Mutating a minibinder against an Alteromonadales DUF2442 protein

A tryptophan in a loop is the landmark of the binding site on the target, a DUF2442 domain-containing protein from Alteromonadales. Nearby strands and loops present a mixture of acidic, basic and nonpolar side chains. The starting design was a 63-residue minibinder that met this surface with its strands, its loops and its first helix. All structures and binding effects described here were computed, and none was measured.

Target sequence: MNKLSISEAANKHVTIDFNDYDNPKWSEAEKILEVELSFDRIGNQVAGIDEGIFPSFIKDDIKIDAGWDNWSGCYLLSTSKQGDELLKQLAVRLSK

Starting binder: MREHIEIRVNAEGRRATLKIGKEIVRMPSEQSIEEVLEWLRENLDLDEEDIRYIEETLRRRLQ

Folding the sequences together gives this model.
């Protein structure tokens, strides 16, 4: 029921859309990245009317951007090949 | 303004999301506008007027 979409963003890297603004898998993803995998958060939250930016997740050379919009819900966005593999594994895990 | 193309820009965070018909295209903060346009040409069936409209909009709203 809580669907995830995985696709390619314009930077040719992986993005995960959580589709519903209240998808509980979003909080689960945040916990996995921040608590289990020890990513730090960087940047400020910047909220608009129909979209917003959450602080990015960063660890070593891996940066995962985060945000939301009313078309896609919350989303994660990779910026590297290492981030692509991470998000693919994360999406599989969240789908269980 | 072209009705099938909607563009949402967070200028402060330098991030954009485009809705082209039913397709959602996400521009991350570190990507150049030129790279986004290249991706669009490669992945969607857009004419040059659409591409020019997107470019002008992104350049205006992102600075």
């Amino acid at each position: 029921m809580n669907k995830l979409s995985i696709s390619e963003a314009a930077n040719k890297h992986v993005t995960i859309d959580f589709n519903d603004y209240d998808n509980p898998k979003w909080s689960e993803a945040e916990k996995i990245l921040e608590v289990e995998l020890s990513f730090d958060r960087i940047g400020n939250q910047v909220a608009g009317i129909d979209e917003g930016i959450f602080p990015s997740f960063i660890k070593d050379d891996i940066k995962i951007d985060a945000g939301w919009d009313n078309w896609s819900g919350c989303y994660l966005l990779s910026t590297s090949k290492q981030g692509d593999e991470l998000l693919k594994q994360l999406a599989v895990r969240l789908s269980k | 303004m072209r009705e099938h193309i909607e563009i949402r820009v967070n200028a402060e965070g330098r991030r954009a999301t485009l809705k082209i018909g039913k397709e959602i295209v996400r521009m991350p903060s570190e990507q150049s506008i030129e790279e986004v346009l290249e991706w669009l040409r490669e992945n969607l069936d857009l004419d040059e007027e659409d591409i020019r409209y997107i470019e002008e909009t992104l350049r205006r709203r992102l600075q």

Each mutant was built on the best design available at that point, called the incumbent, and compared with it. Mutations always refer to the binder.

Mutant 1. Carrying K19R, the binder was predicted to be essentially unchanged in binding relative to the incumbent. Lys19, in the second strand, had lain against the target's Trp71, and arginine did the same, although the binder's Asn10 lost its packing against target Val46. Both side chains offer an aromatic ring a long aliphatic stem and a positive tip, which may explain why they were interchangeable. The starting design remained the incumbent.

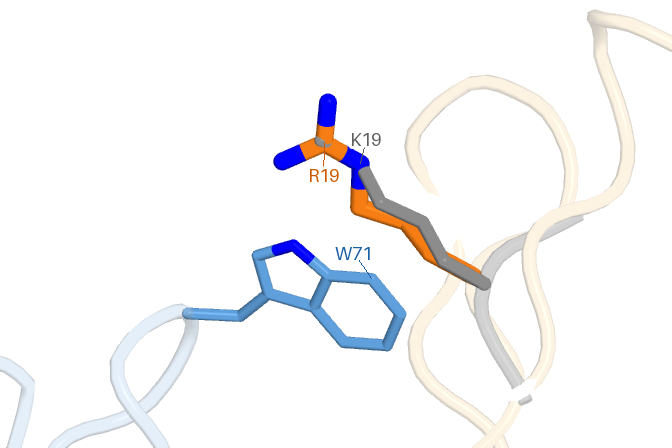
K19R beside target Trp71, with the old side chain in gray, the new one in orange and target residues in blue. Each close-up shows one of several predicted models, with close polar atoms joined by dashes; only those that persist from model to model count as bonds in the text.

Mutant 2. The predicted effect of E6W+Q31Y was weaker binding. Glu6, in the first strand, had rested on target Trp71, while the loop residue Gln31 had packed against target Ala10 and Asn11 and hydrogen-bonded to their backbone. The mutant could not be placed reliably on the target, so its contacts were unknown. Either bulky ring might have been hard to accommodate, but the pair could not be separated, and neither was kept.

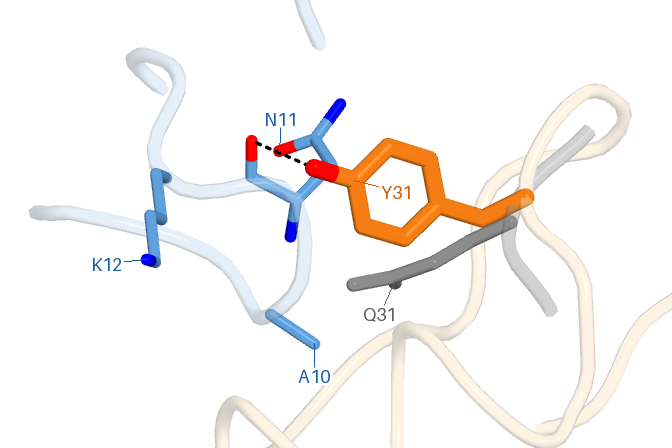
The Q31Y mutation, with target Ala10, Asn11 and Lys12.

Mutant 3. The E42L variant's predicted affinity stayed about level with the incumbent's. Glu42, in the first helix, had formed a salt bridge with target Lys12, whereas leucine made no lasting contact. The binder's Arg26 also lost its hydrogen bond to target Thr15 and its packing on Leu77. Exposed salt bridges often contribute little because water competes for both charges, and this one appeared dispensable. The mutation was not adopted.

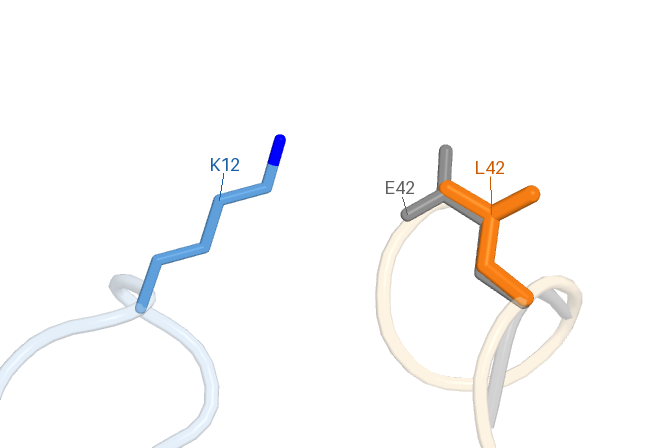
E42L and target Lys12.

Mutant 4. With E12A, the binder was modelled as binding about as well as the incumbent. Glu12, in a loop, had packed against target Val46, which the short alanine only grazed. The binder's Arg26 again let go of target Thr15 and Leu77. Trimming a side chain at no evident cost suggested that its contact carried little weight. The incumbent stood.

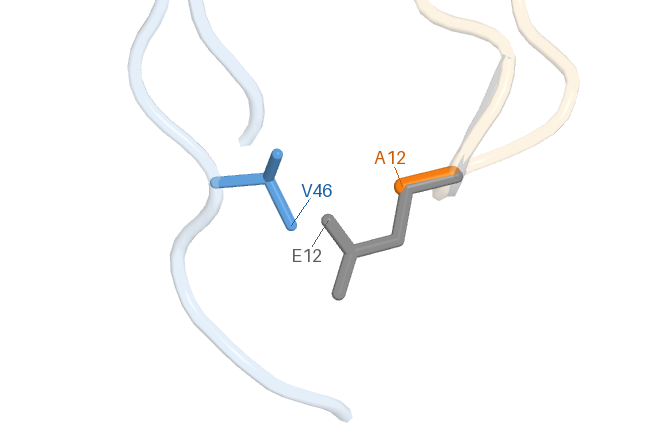
E12A and target Val46.

Mutant 5. The expected effect of E42Q was that binding became neither stronger nor weaker. Glutamine preserved the shape of the helix residue without its charge and formed no persistent contact in place of the salt bridge to target Lys12. The binder's Arg26 lost the same contacts as before. Polar and nonpolar replacements had now both indicated that position 42 did not need to be acidic, and the design was left as it was.

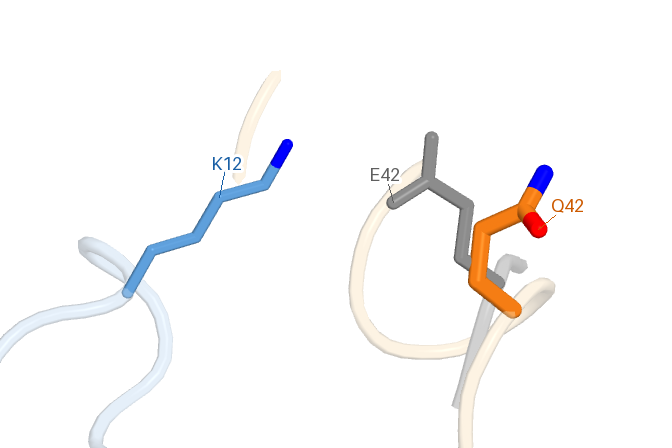
E42Q and target Lys12.

Mutant 6. The E12R variant's computed affinity stayed close to that of the incumbent. Arginine packed on target Val46 as glutamate had, and the binder's Arg26 once more lost touch with target Thr15 and Leu77. Having tolerated both truncation and charge reversal, loop position 12 seemed to lie at a permissive edge of the interface. E12R was not carried forward.

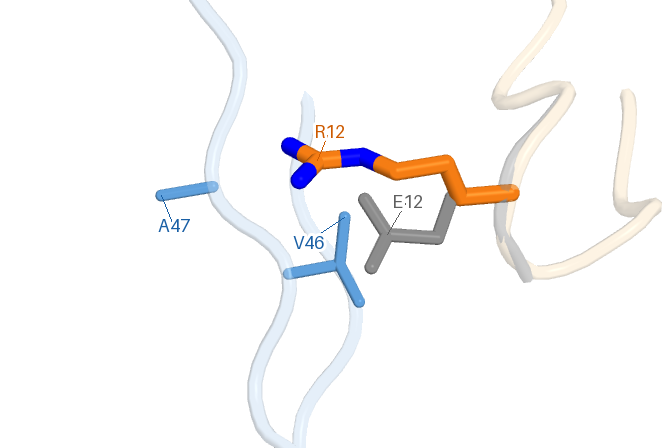
E12R near target Val46 and Ala47.

Mutant 7. Carrying R26K+P28V, the binder was predicted to bind far better than the incumbent. Arg26, in the third strand, had formed salt bridges with target Asp17 and Asp69 and hydrogen bonds with Thr15 and Ser72. Lysine kept the links to Asp17 and Ser72, the packing on Tyr75 and Leu77, and the backbone-to-backbone hydrogen bond with Ala10. It gave up Asp69 and now simply packed against Thr15. In the following loop, valine took over proline's contacts with target Asn11 and Leu77. Elsewhere, the binder's Thr17 gained packing on target Asp69 and its Val25 on target Ala10, while its Arg15 lost packing on target Asp65. The slimmer lysine may have let the strands settle more closely, though this comparison alone could not divide the credit. The double mutant became the incumbent.

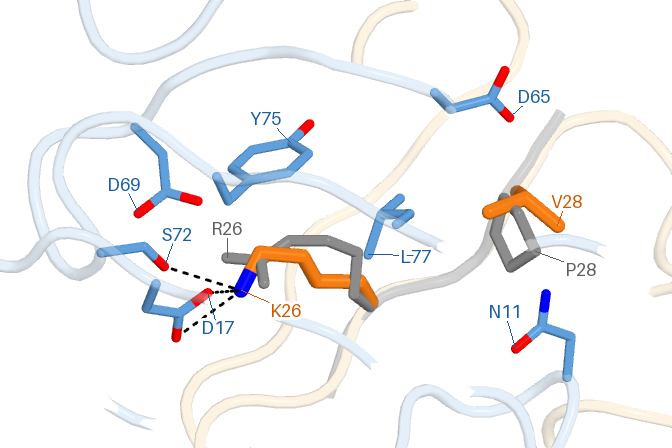
R26K+P28V among target Asn11, Asp17, Asp69, Ser72, Tyr75 and Leu77.

Mutant 8. The predicted effect of K26R was much weaker binding. The mutation restored arginine while retaining Val28. Arginine recovered the salt bridge to target Asp69 but lost the backbone hydrogen bond with Ala10 and the packing on Thr15 and Leu77. The binder's Thr17 also parted from target Asp69, and its Val28 from target Asn11. This reversion showed that lysine mattered, at least alongside Val28, and suggested that a close fit was worth more than an added charge pair. Lys26 was retained.

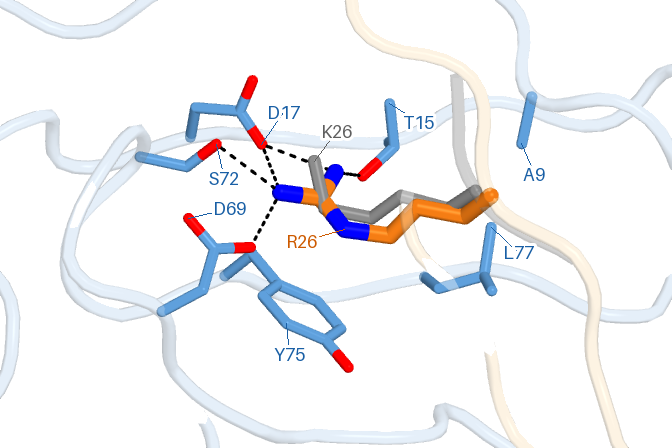
K26R with target Thr15, Asp17, Asp69, Ser72, Tyr75 and Leu77.

Mutant 9. The E6V variant's predicted affinity sank far below the incumbent's. Glu6 had packed on target Trp71, and with valine no dependable bound arrangement emerged. Valine generally suits a strand, but it is short and uncharged, so either the reach or the polarity of glutamate may have been missed. The contacts did not settle which. Glu6 stayed.

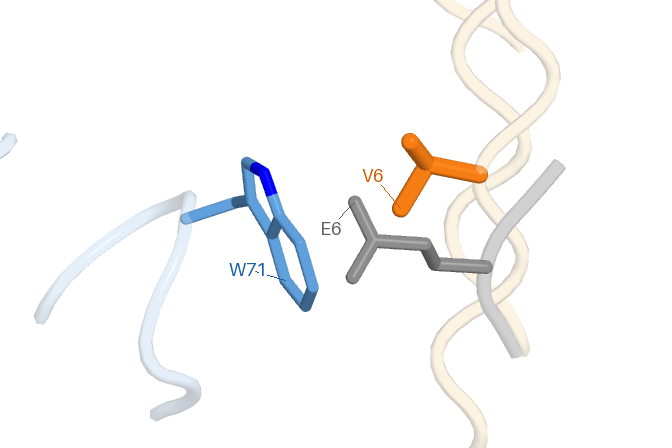
E6V and target Trp71.

Mutant 10. With N10V, the binder was expected to be severely impaired relative to the incumbent. Asn10, in the first strand, had hydrogen-bonded to target Glu51 and the backbone of Val46 while packing against both and against Ile53. The mutant's position on the target was left uncertain. Valine is similar in size but has no side-chain hydrogen-bonding groups, so it plausibly left those polar partners unsatisfied. The mutation was discarded.

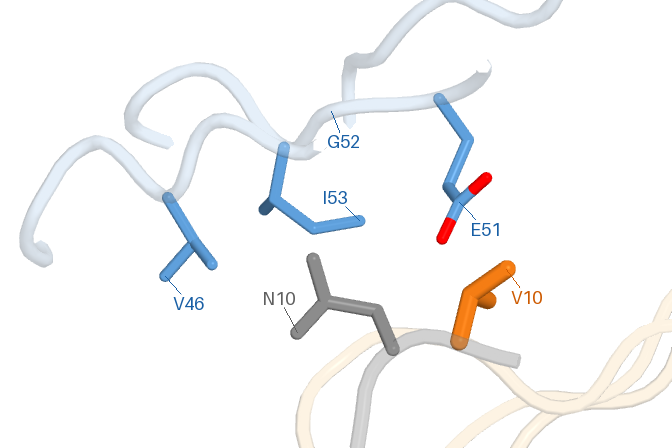
N10V with target Val46, Glu51, Gly52 and Ile53.

Mutant 11. The modelled effect of E42R was that binding became much weaker. In this incumbent, Glu42 only brushed target Lys12, but arginine brought a positive charge close to it. Repulsion was a reasonable explanation, and it fitted the harmlessness of neutral leucine and glutamine in the starting design. A position that contributes little can evidently still do damage. Glu42 was kept.

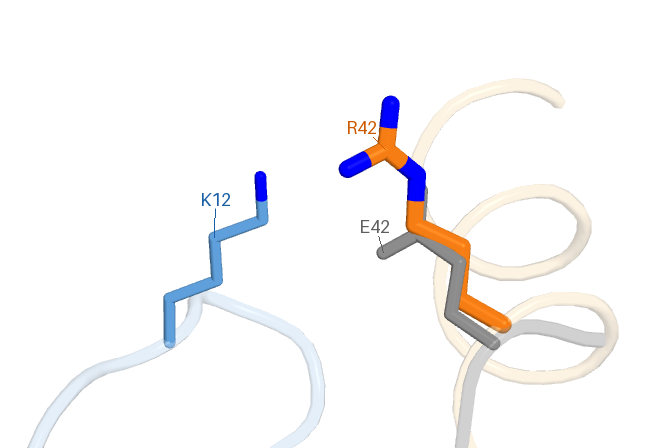
E42R and target Lys12.

Mutant 12. The K26I variant's predicted affinity fell far below that of the incumbent. No trustworthy model of the complex was obtained. Isoleucine could supply neither lysine's salt bridge to target Asp17 nor its hydrogen bond to Ser72, and its branched shape differs from the flexible stem that had lain along Thr15, Tyr75 and Leu77. Taken with the arginine result, this implied a need for a side chain both slender and positive. Lys26 remained.

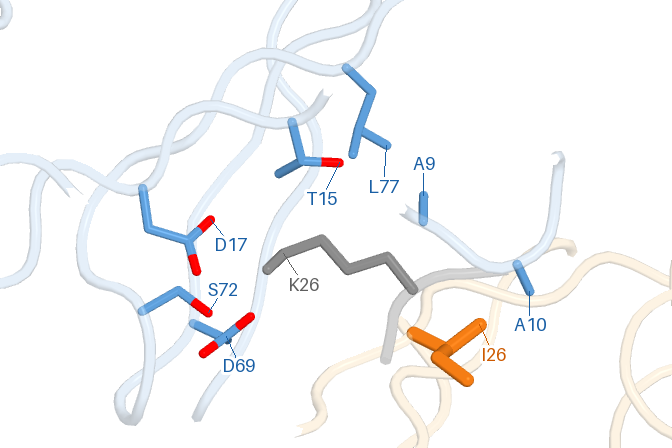
K26I laid onto the earlier design's pose, with target Thr15, Asp17, Asp69, Ser72 and Leu77.

Mutant 13. Carrying E6F+V36F, the binder was predicted to be impaired in binding relative to the incumbent. Phe6 still packed on target Trp71, and Phe36, in the first helix, still packed on target Ala10. However, the binder's Val25 lost its packing on that alanine, its Lys26 lost the backbone hydrogen bond to it, and its Arg15 lost a salt bridge to target Asp65. The larger residue at 36 may have pushed the third strand away, but the mutation at 6 could also have been responsible. Neither was adopted.

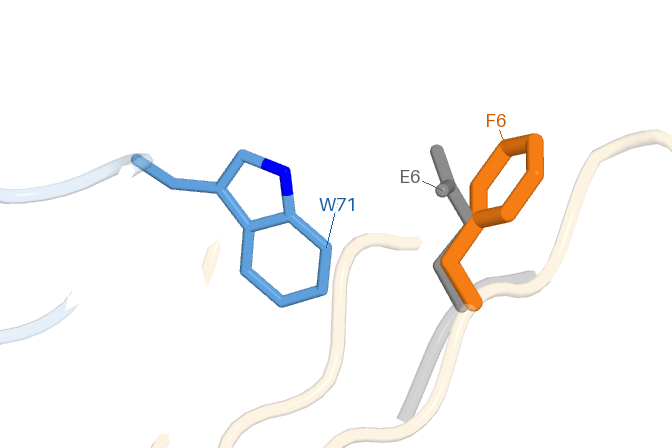
The E6F mutation and target Trp71.

Mutant 14. The computed effect of W39Y was stronger binding. Trp39, in the first helix, had packed against target Glu8, Ala9, Ala10 and Lys12, hydrogen-bonding to Glu8 and the backbone of Ala9. Tyrosine kept the hydrogen bond to Glu8 and all of that packing except on Ala9, to which it no longer bonded. The binder's Lys26 also stopped packing on target Thr15. The smaller ring may have fitted more comfortably, but the contacts themselves did not explain the gain. This mutant became the incumbent.

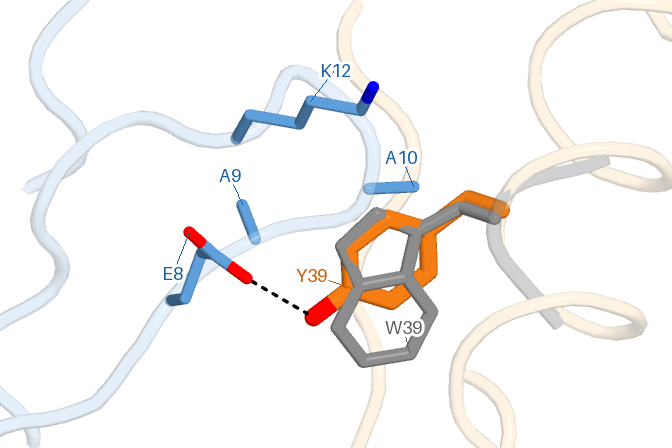
W39Y with target Glu8, Ala9, Ala10 and Lys12.

Mutant 15. The R8L variant's predicted affinity rose above the incumbent's. Arg8, in the first strand, had packed on target Asp50 and Trp71, with a salt bridge to Asp50 and a hydrogen bond to Asn70. Leucine gave up these polar links, kept the packing and added contact with target Glu51. A nonpolar side chain costs less to remove from water and may have been a better cover for the tryptophan ring, despite the acidic neighbors. R8L was carried forward.

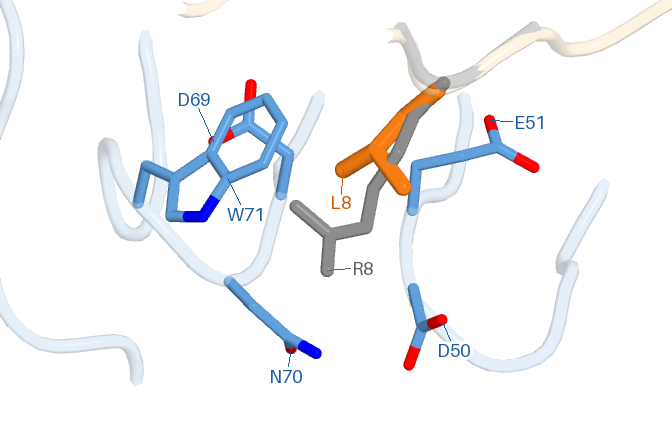
R8L with target Asp50, Glu51, Asn70 and Trp71.

Mutant 16. With L8V+Q31E, the binder was computed to be greatly impaired relative to the incumbent. No well-defined complex was found. Valine may have been too short to reproduce leucine's packing on target Asp50, Glu51 and Trp71. Glutamate, for its part, lacks the amide donor with which Gln31 could bond to the backbone of target Ala10. Either loss might have sufficed, and both mutations were dropped.

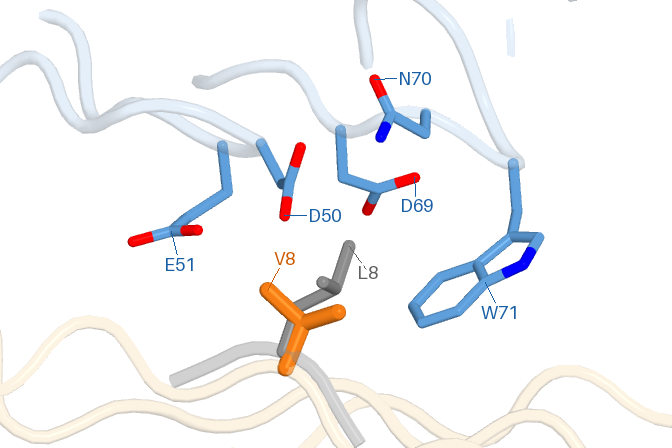
The L8V mutation, with target Asp50, Glu51 and Trp71.

Mutant 17. The expected effect of E30L was that binding became much weaker. The loop residue Glu30 had formed a salt bridge with target Lys63 while lying near the like charge of Asp65. Leucine would have removed both the attraction and the repulsion, and the mutant could not be positioned with any certainty. The salt bridge was presumably the more important, or a nonpolar group was ill suited to this charged patch. The incumbent was unchanged.

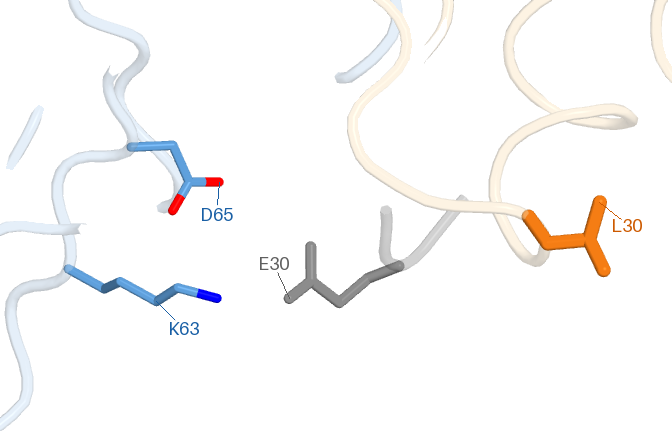
E30L laid onto the earlier design's pose, with target Lys63 and Asp65.

The best design was mutant 15, which carried R8L+R26K+P28V+W39Y. It was predicted to bind far better than the starting design, and its interface was modelled with confidence.

Final binder: MREHIEILVNAEGRRATLKIGKEIVKMVSEQSIEEVLEYLRENLDLDEEDIRYIEETLRRRLQ

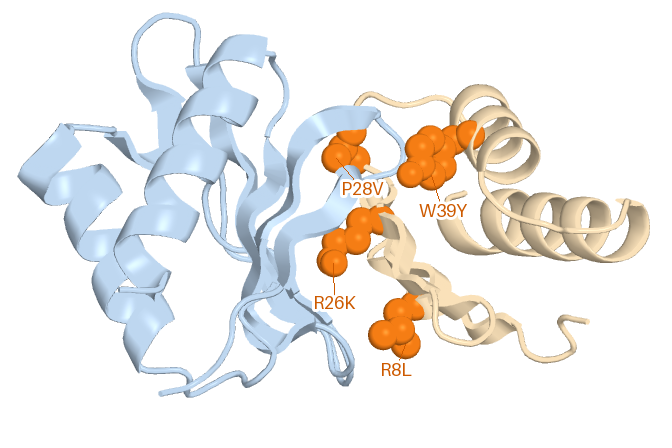
The whole final complex, with the target in pale blue, the binder in pale orange and side chains that differ from the start as orange spheres.

Against this target, the predictions favored a binder whose third strand hydrogen-bonded to the backbone of target Ala10, with lysine at position 26 reaching target Asp17 and Ser72 across Tyr75 and Leu77. Val28 accompanied that lysine, though its own contribution was never isolated. The predictions also favored leucine over arginine at position 8, against target Trp71, and tyrosine over tryptophan at 39, beside target Glu8. Polar residues were preferred at three further positions: asparagine at 10 for target Val46 and Glu51, glutamate at 30 for target Lys63, and glutamate at 6 beside target Trp71. Position 12 was permissive, 19 accepted either lysine or arginine, and 42 tolerated neutral residues.

The predictions argued against arginine or isoleucine at 26, a positive charge facing target Lys12, valine at 6 or 10, and leucine at 30. Replacing Gln31, enlarging Val36, shortening Leu8 or placing an aromatic ring at 6 was disfavored only in double mutants, so those warnings were less certain.